Design review: a minibinder against a Sphingobacteriaceae carbohydrate-binding domain-containing protein

This site asks a binder to deal with several kinds of chemistry at once. It is built mostly from strands and loops, where exposed backbone groups and charged side chains lie among aliphatic and aromatic ones. Covering the nonpolar surface strips water from its polar neighbours, which then need new partners.

The target is a carbohydrate-binding domain-containing protein from Sphingobacteriaceae, possibly a single domain of it: MNRSNNLIIPFMAYKPQADTISGIGARLDNFTKQSLSHLLWLDVQPKPVVSFAIGHSRDMLFLKYYVRERDIAAVHRNINDPVYKDSCVECFIAFEHDLNYYNLEFNCAGTVLGEYGCGKTNRKFLNRQLLGLIRTETSVKFNQQDQLFEWELTIAIPTAVFEFHQIEGFGGMTCRLNFFKCGDDLPVPHYLAWNAVHATNPDFHRPEYFGTGVFERFEIPVEL

The starting design is a 64-residue minibinder: MKLKKIIELPHVDDDGEKTADIYFDLDDGKPVVADTEDNDGSKVAILEEDGSLLIMTREDFDER

In silico complex, binder last:
Amino acid sequence: MNRSNNLIIPFMAYKPQADTISGIGARLDNFTKQSLSHLLWLDVQPKPVVSFAIGHSRDMLFLKYYVRERDIAAVHRNINDPVYKDSCVECFIAFEHDLNYYNLEFNCAGTVLGEYGCGKTNRKFLNRQLLGLIRTETSVKFNQQDQLFEWELTIAIPTAVFEFHQIEGFGGMTCRLNFFKCGDDLPVPHYLAWNAVHATNPDFHRPEYFGTGVFERFEIPVEL
Amino acid sequence: MKLKKIIELPHVDDDGEKTADIYFDLDDGKPVVADTEDNDGSKVAILEEDGSLLIMTREDFDER
């Protein structure tokens, strides 16, 4: 494995009064995609196919997930509901040298669960009003030829969501992170990861297996 | 016709906003909307002409 596999999180300029969530998604479509290529714990067929794009502005983190899978569900619709039981994609991220990490989990309707802590237990839920600032857009279709659902979820996360940090700007920051797909209550439960997790039983909360990332520095704006 | 319930989201219709269950008809791959119970209205679902379903936050829908 190449030891230089840092994820470079590209800069994407963002104008809150002008940029729609669908426009953010269209711009992310042009970014390099990362695959959740590691099927964990359960050998399922057909394996869900999951990839994502990631970017940032000074004060926003952007994600877009692309999913093809046999079954989908989004029955949980309140912030901090157990969305991991639905068709669910996740970002776990630790900033700089923090031993704690955030887990942001989204079902295919964009319902979010957010927590912060150092391991699986004793995590704190993030503030609901702050989580409510996250913008999402999902596109869902059923491919009748393949008998598969295809869905795409665009996510825009303001820095305020990371309430345990004072993020002046993402540029130049380092992080450790991982990305997951699950669905504990789907007809065929499954676990996919961007970086492999070597645990006996299903457990995504393994920060020792996180990959690394660097937020691309960006040009400091001058007077417009 | 095989229907699969996927999402309980508000659906914007002629009478204003209502809670709706959204199903996919697995025979033709298109969403089917049925009126359902109330929800908090934080998400809006839009049926596209190409048979896809678009789901976004209320705020983003209001700014379209």
């Amino acid at each position: 494995m190449n030891r230089s596999n840092n994820l470079i999180i590209p800069f994407m300029a963002y104008k809150p009064q002008a940029d729609t969530i669908s426009g953010i998604g269209a711009r992310l479509d042009n970014f390099t995609k990362q695959s959740l290529s590691h099927l964990l714990w359960l050998d399922v067929q057909p394996k869900p196919v999951v990839s994502f794009a990631i970017g940032h502005s000074r004060d926003m983190l952007f994600l877009k997930y692309y999913v093809r899978e046999r079954d989908i569900a989004a029955v949980h619709r309140n912030i901090n509901d157990p969305v991991y039981k639905d068709s669910c994609v996740e970002c776990f991220i630790a900033f700089e040298h923090d031993l704690n990490y955030y887990n942001l989990e989204f079902n295919c309707a964009g319902t979010v669960l957010g927590e912060y802590g150092c391991g699986k237990t004793n995590r704190k839920f993030l503030n609901r009003q702050l989580l409510g600032l996250i913008r999402t857009e999902t596109s869902v279709k059923f491919n009748q030829q393949d008998q598969l659902f295809e869905w795409e979820l665009t996510i825009a996360i303001p820095t305020a969501v990371f309430e345990f940090h004072q993020i002046e700007g993402f540029g130049g920051m380092t992080c450790r992170l991982n990305f997951f797909k699950c669905g504990d209550d789907l007809p065929v439960p499954h676990y996919l990861a961007w970086n492999a997790v070597h645990a006996t039983n299903p457990d995504f909360h393994r920060p020792e297996y996180f990959g690394t990332g660097v937020f691309e520095r960006f040009e400091i704006p001058v007077e417009l | 016709m095989k229907l699969k319930k996927i999402i309980e989201l508000p659906h914007v219709d002629d009478d204003g906003e209502k809670t709706a269950d959204i199903y996919f008809d697995l025979d033709d791959g298109k969403p089917v909307v049925a009126d359902t119970e109330d929800n908090d209205g934080s998400k809006v679902a839009i049926l596209e002409e190409d048979g896809s379903l678009l789901i976004m936050t209320r705020e983003d829908f209001d700014e379209r």

However plausible they look, the structures and binding effects described here are all predictions, and none has been measured. Each variant is made from the current lead, the best design so far, and compared with it. Substitutions always refer to the binder.

1. L53Y changes a leucine in strand 5 whose backbone hydrogen-bonds to that of target Val140. Predicted binding is essentially unchanged, and the starting design remains the current lead. Tyr53 makes the same backbone bond, which probably depends little on which of these side chains is attached.

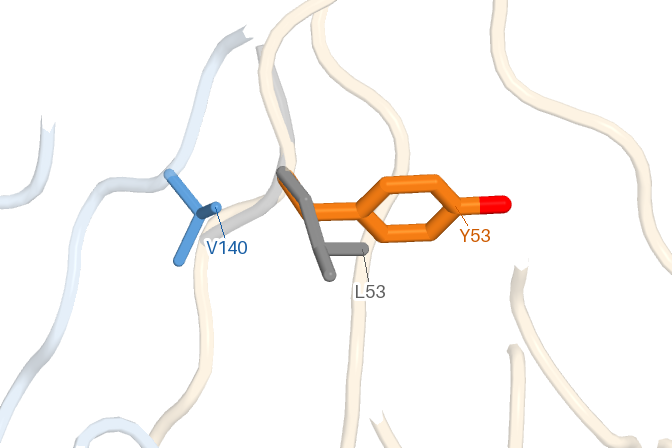
L53Y beside target Val140, with the old side chain in gray, the new one in orange and the target's residues in blue. Here and below, any dashes link polar atoms that lie close in one sampled model; only those that persist from model to model count as bonds in the text.

2. E8S replaces a strand 1 glutamate that forms a salt bridge with target Arg77. Computed binding goes up, and this variant becomes the current lead. Ser8 gives up the salt bridge but pairs its backbone with target Ala74, while binder Phe24 loses contact with target Lys141. A small side chain may let strand 1 settle closer to the target loop.

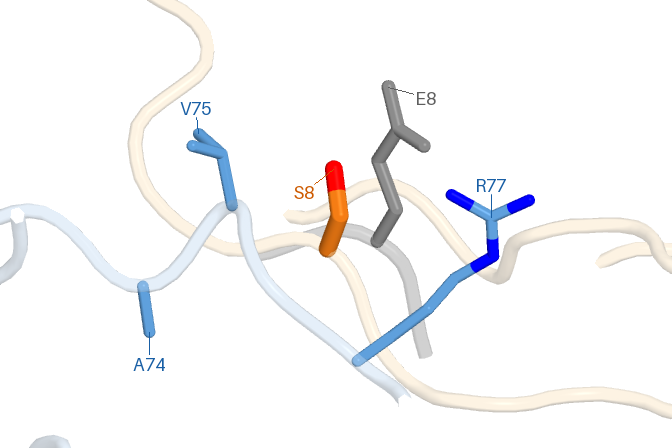
E8S with target Ala74, Val75 and Arg77.

3. P10D+T57L+D60Y alters a loop proline resting on target Arg77, a strand 5 threonine grazing target Thr136, and a helix aspartate that touches target Ile21 and forms a salt bridge with Arg135. The variant comes out far behind in the prediction and is dropped. No reliable bound arrangement emerges. Losing the salt bridge or the proline's rigidity could be responsible, but the substitutions cannot be judged separately.

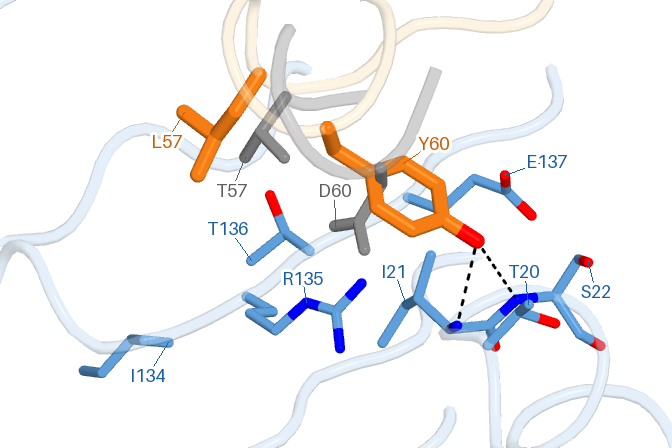
D60Y and T57L with target Thr20 to Ser22 and Ile134 to Glu137.

4. G29N+P31F+S52E changes positions with little hold on the target. In strand 3, Gly29 brushes target Phe142 and Gln144 and Pro31 has no lasting contact, while Ser52 in strand 5 skims target Ser139 to Lys141. Predicted binding is stronger, and all three substitutions are carried forward. Asn29 lies against Phe142 and hydrogen-bonds to Gln144, Phe31 packs against target Val140, Lys141 and Phe149, and Glu52 hydrogen-bonds to Ser139 and touches Lys141. Binder Ile7 also gains contact with target Cys108. Covering nonpolar surface with the new ring is a plausible contribution, though this variant does not isolate it.

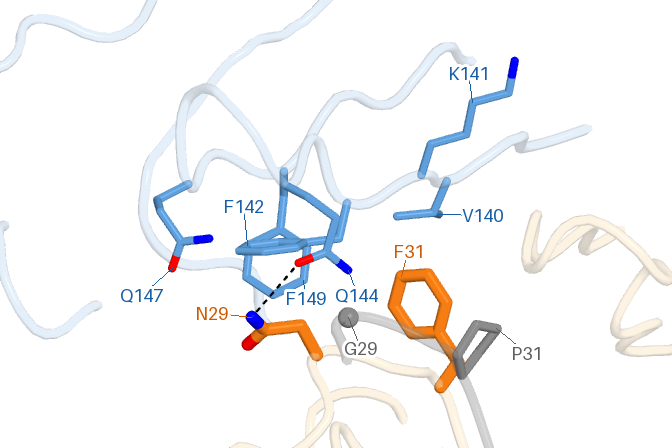
G29N and P31F with target Val140, Lys141, Phe142, Gln144, Gln147 and Phe149.

5. S8W+N29H+I55T spans the interface. Ser8 pairs with target Ala74 and touches Val75, Asn29 engages target Phe142 and Gln144, and Ile55 in strand 5 sits on target Ala109 while pairing with the Thr138 backbone. Computed binding goes down sharply, so the current lead stays. The complex cannot be modelled with confidence, leaving the cause open. Crowding by tryptophan and the loss of nonpolar bulk at position 55 are both candidates.

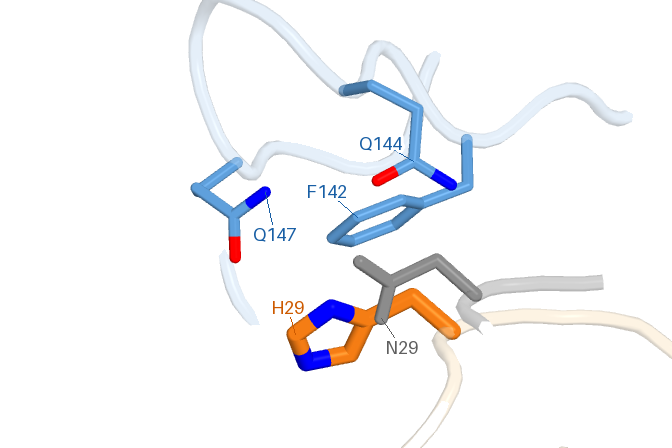
N29H with target Phe142, Gln144 and Gln147.

6. F31K puts a lysine in place of the strand 3 ring that covers target Val140, Lys141 and Phe149. The substitution is expected to reduce affinity greatly and is not kept. Lys31 only grazes Val140, and farther away the backbone bond between binder Ser8 and target Ala74 disappears. This patch appears to need a hydrophobic partner, and a positive charge near Lys141 may add repulsion.

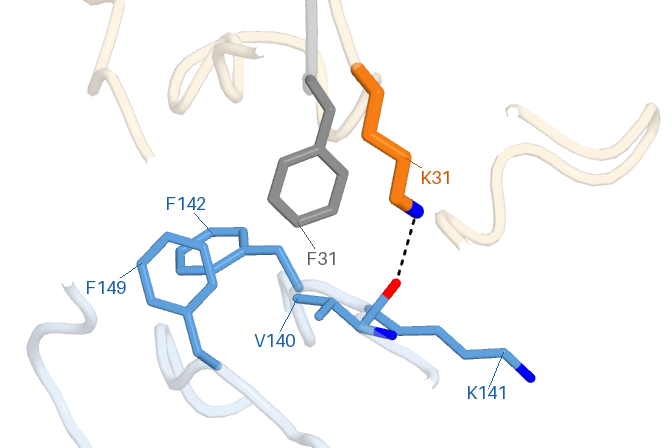
F31K with target Val140, Lys141, Phe142 and Phe149.

7. I6F+K43R enlarges Ile6 in strand 1, which touches target Ile72 and pairs with the Ala74 backbone, and Lys43 in strand 4, which lies on target Gly110. Predicted binding is much weaker, and the current lead stands. Phe6 reaches target Ile72, Ala73, Ala74 and Cys108, and Arg43 hydrogen-bonds to target Ala109, Gly110 and Thr136. However, binder positions 6 and 8 both lose their backbone pairing with Ala74. The added bulk may displace strand 1, at a cost the new contacts do not repay.

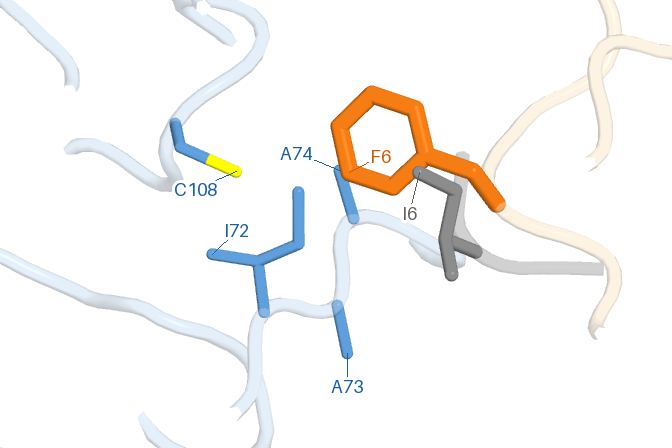
I6F with target Ile72, Ala73, Ala74 and Cys108.

8. I7N swaps the strand 1 isoleucine lying against target Ala74 and Cys108 for a polar amide. It comes out far behind in the prediction and is set aside. Asn7 hydrogen-bonds to the Ala74 backbone and touches target Arg77, but leaves Cys108, and binder Ser8 loses its backbone pairing. Nonpolar packing at position 7 probably helps hold the strand in place.

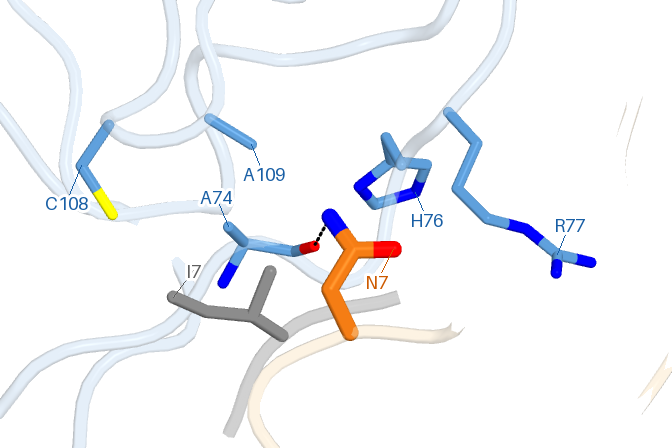
I7N with target Ala74, His76, Arg77, Cys108 and Ala109.

9. I55Q replaces the strand 5 isoleucine that rests on target Ala109 and pairs with the Thr138 backbone. Predicted binding is greatly reduced, and the current lead is retained. The model gives no dependable placement for this variant. A flexible, polar glutamine is presumably a poor match for the methyl group of Ala109.

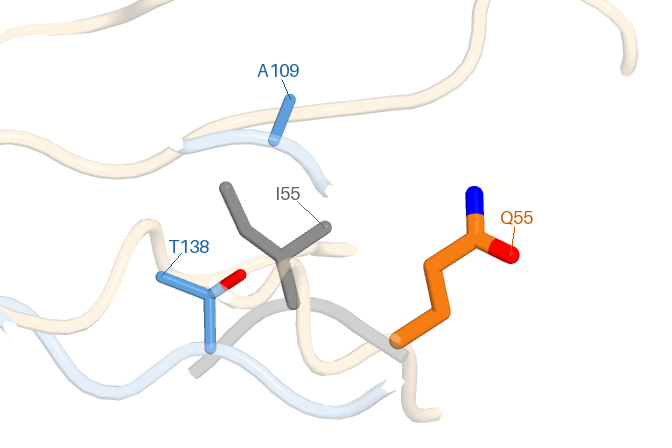
I55Q, overlaid on the current lead's pose, with target Ala109 and Thr138.

10. I55Y places an aromatic ring at the same position, where isoleucine meets target Ala109 and Thr138. Computed binding goes down steeply, again without a trustworthy complex, and Ile55 stays. Tyrosine offers ample nonpolar surface, so the result suggests that size and shape matter here as well as polarity.

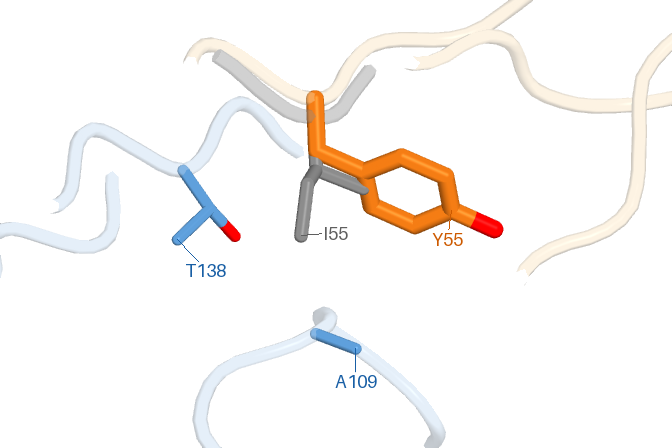
I55Y with target Ala109 and Thr138.

11. E17Y+F24A+E52T changes a loop glutamate with no persistent target contact, the strand 2 phenylalanine against target Phe142 and Phe149, and the glutamate that engages target Ser139 and Lys141. Predicted binding is weaker, and none of these is kept. Tyr17 still finds no steady partner, Ala24 retains only Phe149, and Thr52 touches Lys141 without bonding to Ser139. Binder Asn29 also lets go of target Phe142 and Gln144, although binder Leu26 picks up Phe142. Thinner packing at position 24 or the missing hydrogen bond at 52 could account for the decline.

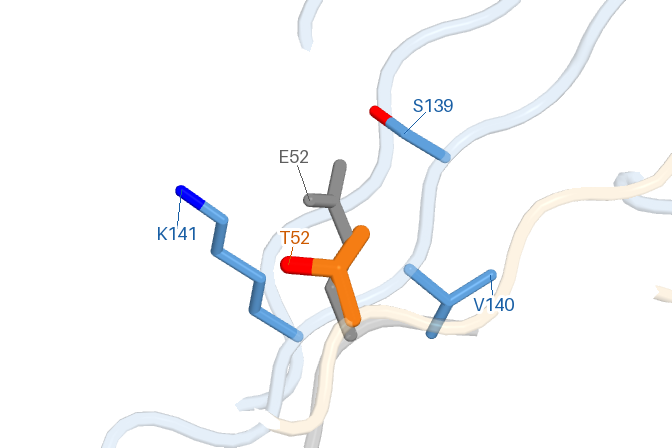
E52T with target Ser139, Val140 and Lys141.

12. I7Y+L53V+L54Q alters Ile7, which contacts target Ala74 and Cys108, and the strand 5 leucines lying on target Val140 and Ser139, respectively. The combination is expected to reduce affinity severely and is discarded. No bound structure is predicted with confidence. Tyrosine may be too large for position 7, but the strand 5 substitutions could also contribute.

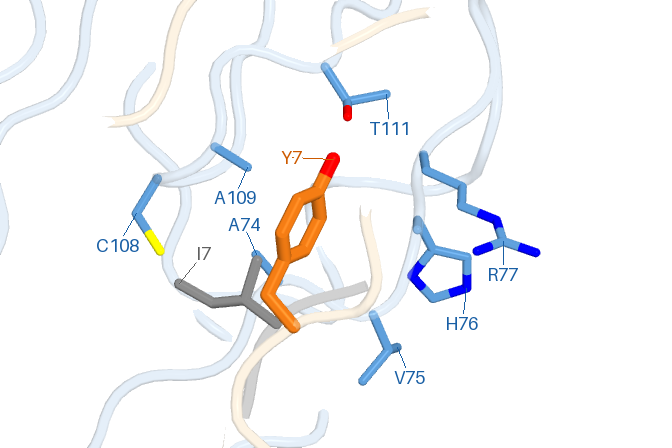
I7Y with target Ala74 to Arg77, Cys108, Ala109 and Thr111.

13. F24L+K43S trims Phe24, which touches target Phe142 and Phe149, and Lys43, which touches target Gly110. The variant comes out ahead in the prediction and becomes the current lead. Leu24 keeps only Phe149, Ser43 has no stable contact, and binder Asn29 loses its hydrogen bonds to target Gln144. Meanwhile, binder Ser8 and the Leu9 backbone gain hydrogen bonds to target Arg77. Contacts at the substituted positions do not explain the result, though smaller side chains may allow a better seating against Arg77.

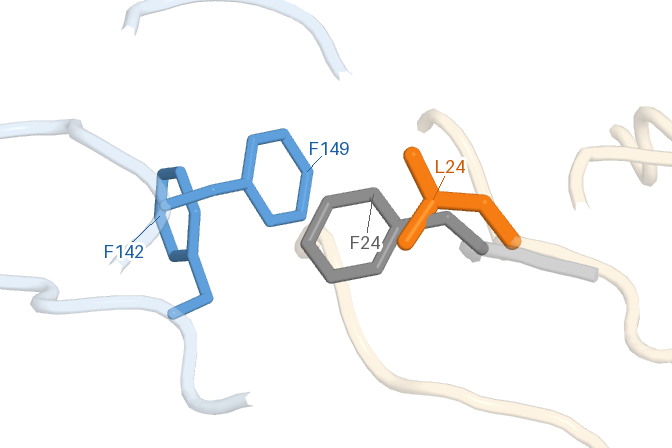
F24L with target Phe142 and Phe149.

14. I7A cuts the isoleucine against target Ala74 and Cys108 back to a methyl group. Computed binding goes down by a large margin, so Ile7 is retained. Ala7 still touches Ala74 but cannot reach Cys108, and the backbone bonds from binder Ser8 to Ala74 and from binder Leu9 to target Arg77 are lost. Taken with I7N, this suggests that the position needs sufficient bulk as well as nonpolar character.

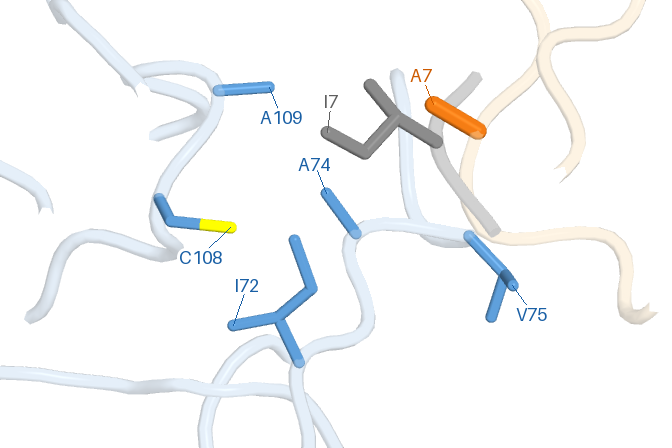
I7A with target Ile72, Ala74, Val75, Cys108 and Ala109.

15. I7A+D60Q shortens the same isoleucine beside target Ala74 and Cys108, and neutralizes the helix aspartate that touches target Ile21 and pairs with Arg135. Predicted binding is far weaker, and the current lead holds. Unlike I7A alone, this variant has no well-defined bound position. That hints at a supporting role for the salt bridge, although I7A by itself already brings a large predicted loss.

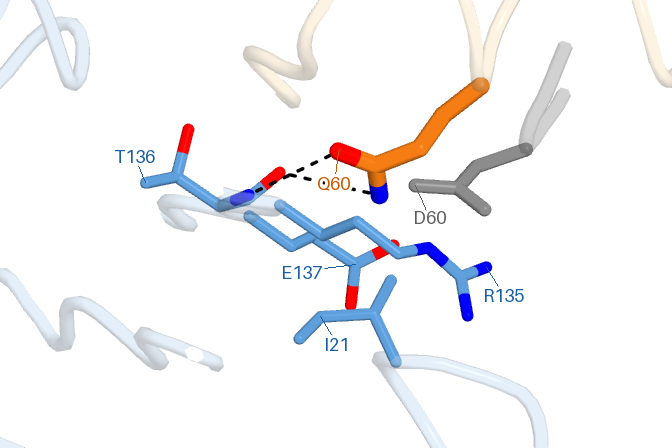
D60Q with target Ile21, Arg135, Thr136 and Glu137.

16. S8W+D28L replaces Ser8, which pairs with target Ala74, touches Val75 and hydrogen-bonds to Arg77, and loop residue Asp28, whose backbone bonds to target Gln144. Predicted binding is reduced, and the variant is not adopted. Both backbone interactions survive, and Trp8 lies against Val75 and Arg77, but its hydrogen bond to Arg77 is missing. That loss is a possible cause, though an effect of Leu28 cannot be excluded.

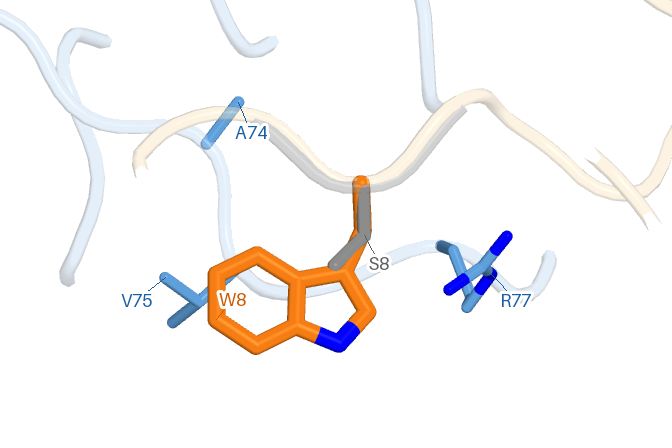
S8W with target Ala74, Val75 and Arg77.

The best design overall is variant 13, which carries E8S+F24L+G29N+P31F+K43S+S52E. Its predicted binding is far stronger than that of the starting design, and its interface is modelled with confidence.

Its sequence is: MKLKKIISLPHVDDDGEKTADIYLDLDDNKFVVADTEDNDGSSVAILEEDGELLIMTREDFDER

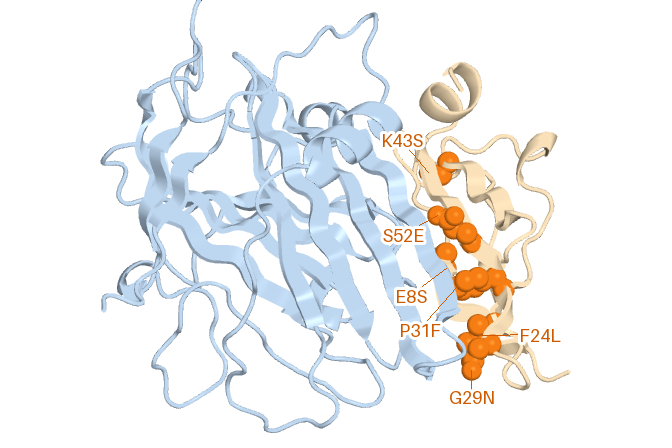
The whole final complex, with the target in pale blue, the binder in pale orange and the side chains that differ from the start as orange spheres.

The predictions favor a binder that pairs its backbone with the target along both strand 1 and strand 5. Binder Ile6 and Ser8 bond to target Ala74, while binder Leu53 and Ile55 bond to target Val140 and Thr138. Medium-sized, branched hydrophobic side chains appear to support this pairing, with isoleucine preferred over every alternative tried at position 7, against target Ala74 and Cys108, and at position 55, against target Ala109. Position 31 favors a hydrophobic side chain such as phenylalanine over target Ile72, Val140 and Phe149.

Around this core, the predictions favor a small polar residue at position 8, beside target Arg77. Less certain, because they are changed only in combinations, are leucine at 24 against target Phe149, serine at 43, glutamate at 52 near target Ser139 and Lys141, and aspartate at 60 facing target Arg135. The predictions argue against polar or aromatic replacements at 7 and 55, alanine at 7, lysine at 31, and probably bulky rings at 6 and 8. New side-chain contacts are not expected to help when they come at the expense of the backbone pairing with target Ala74.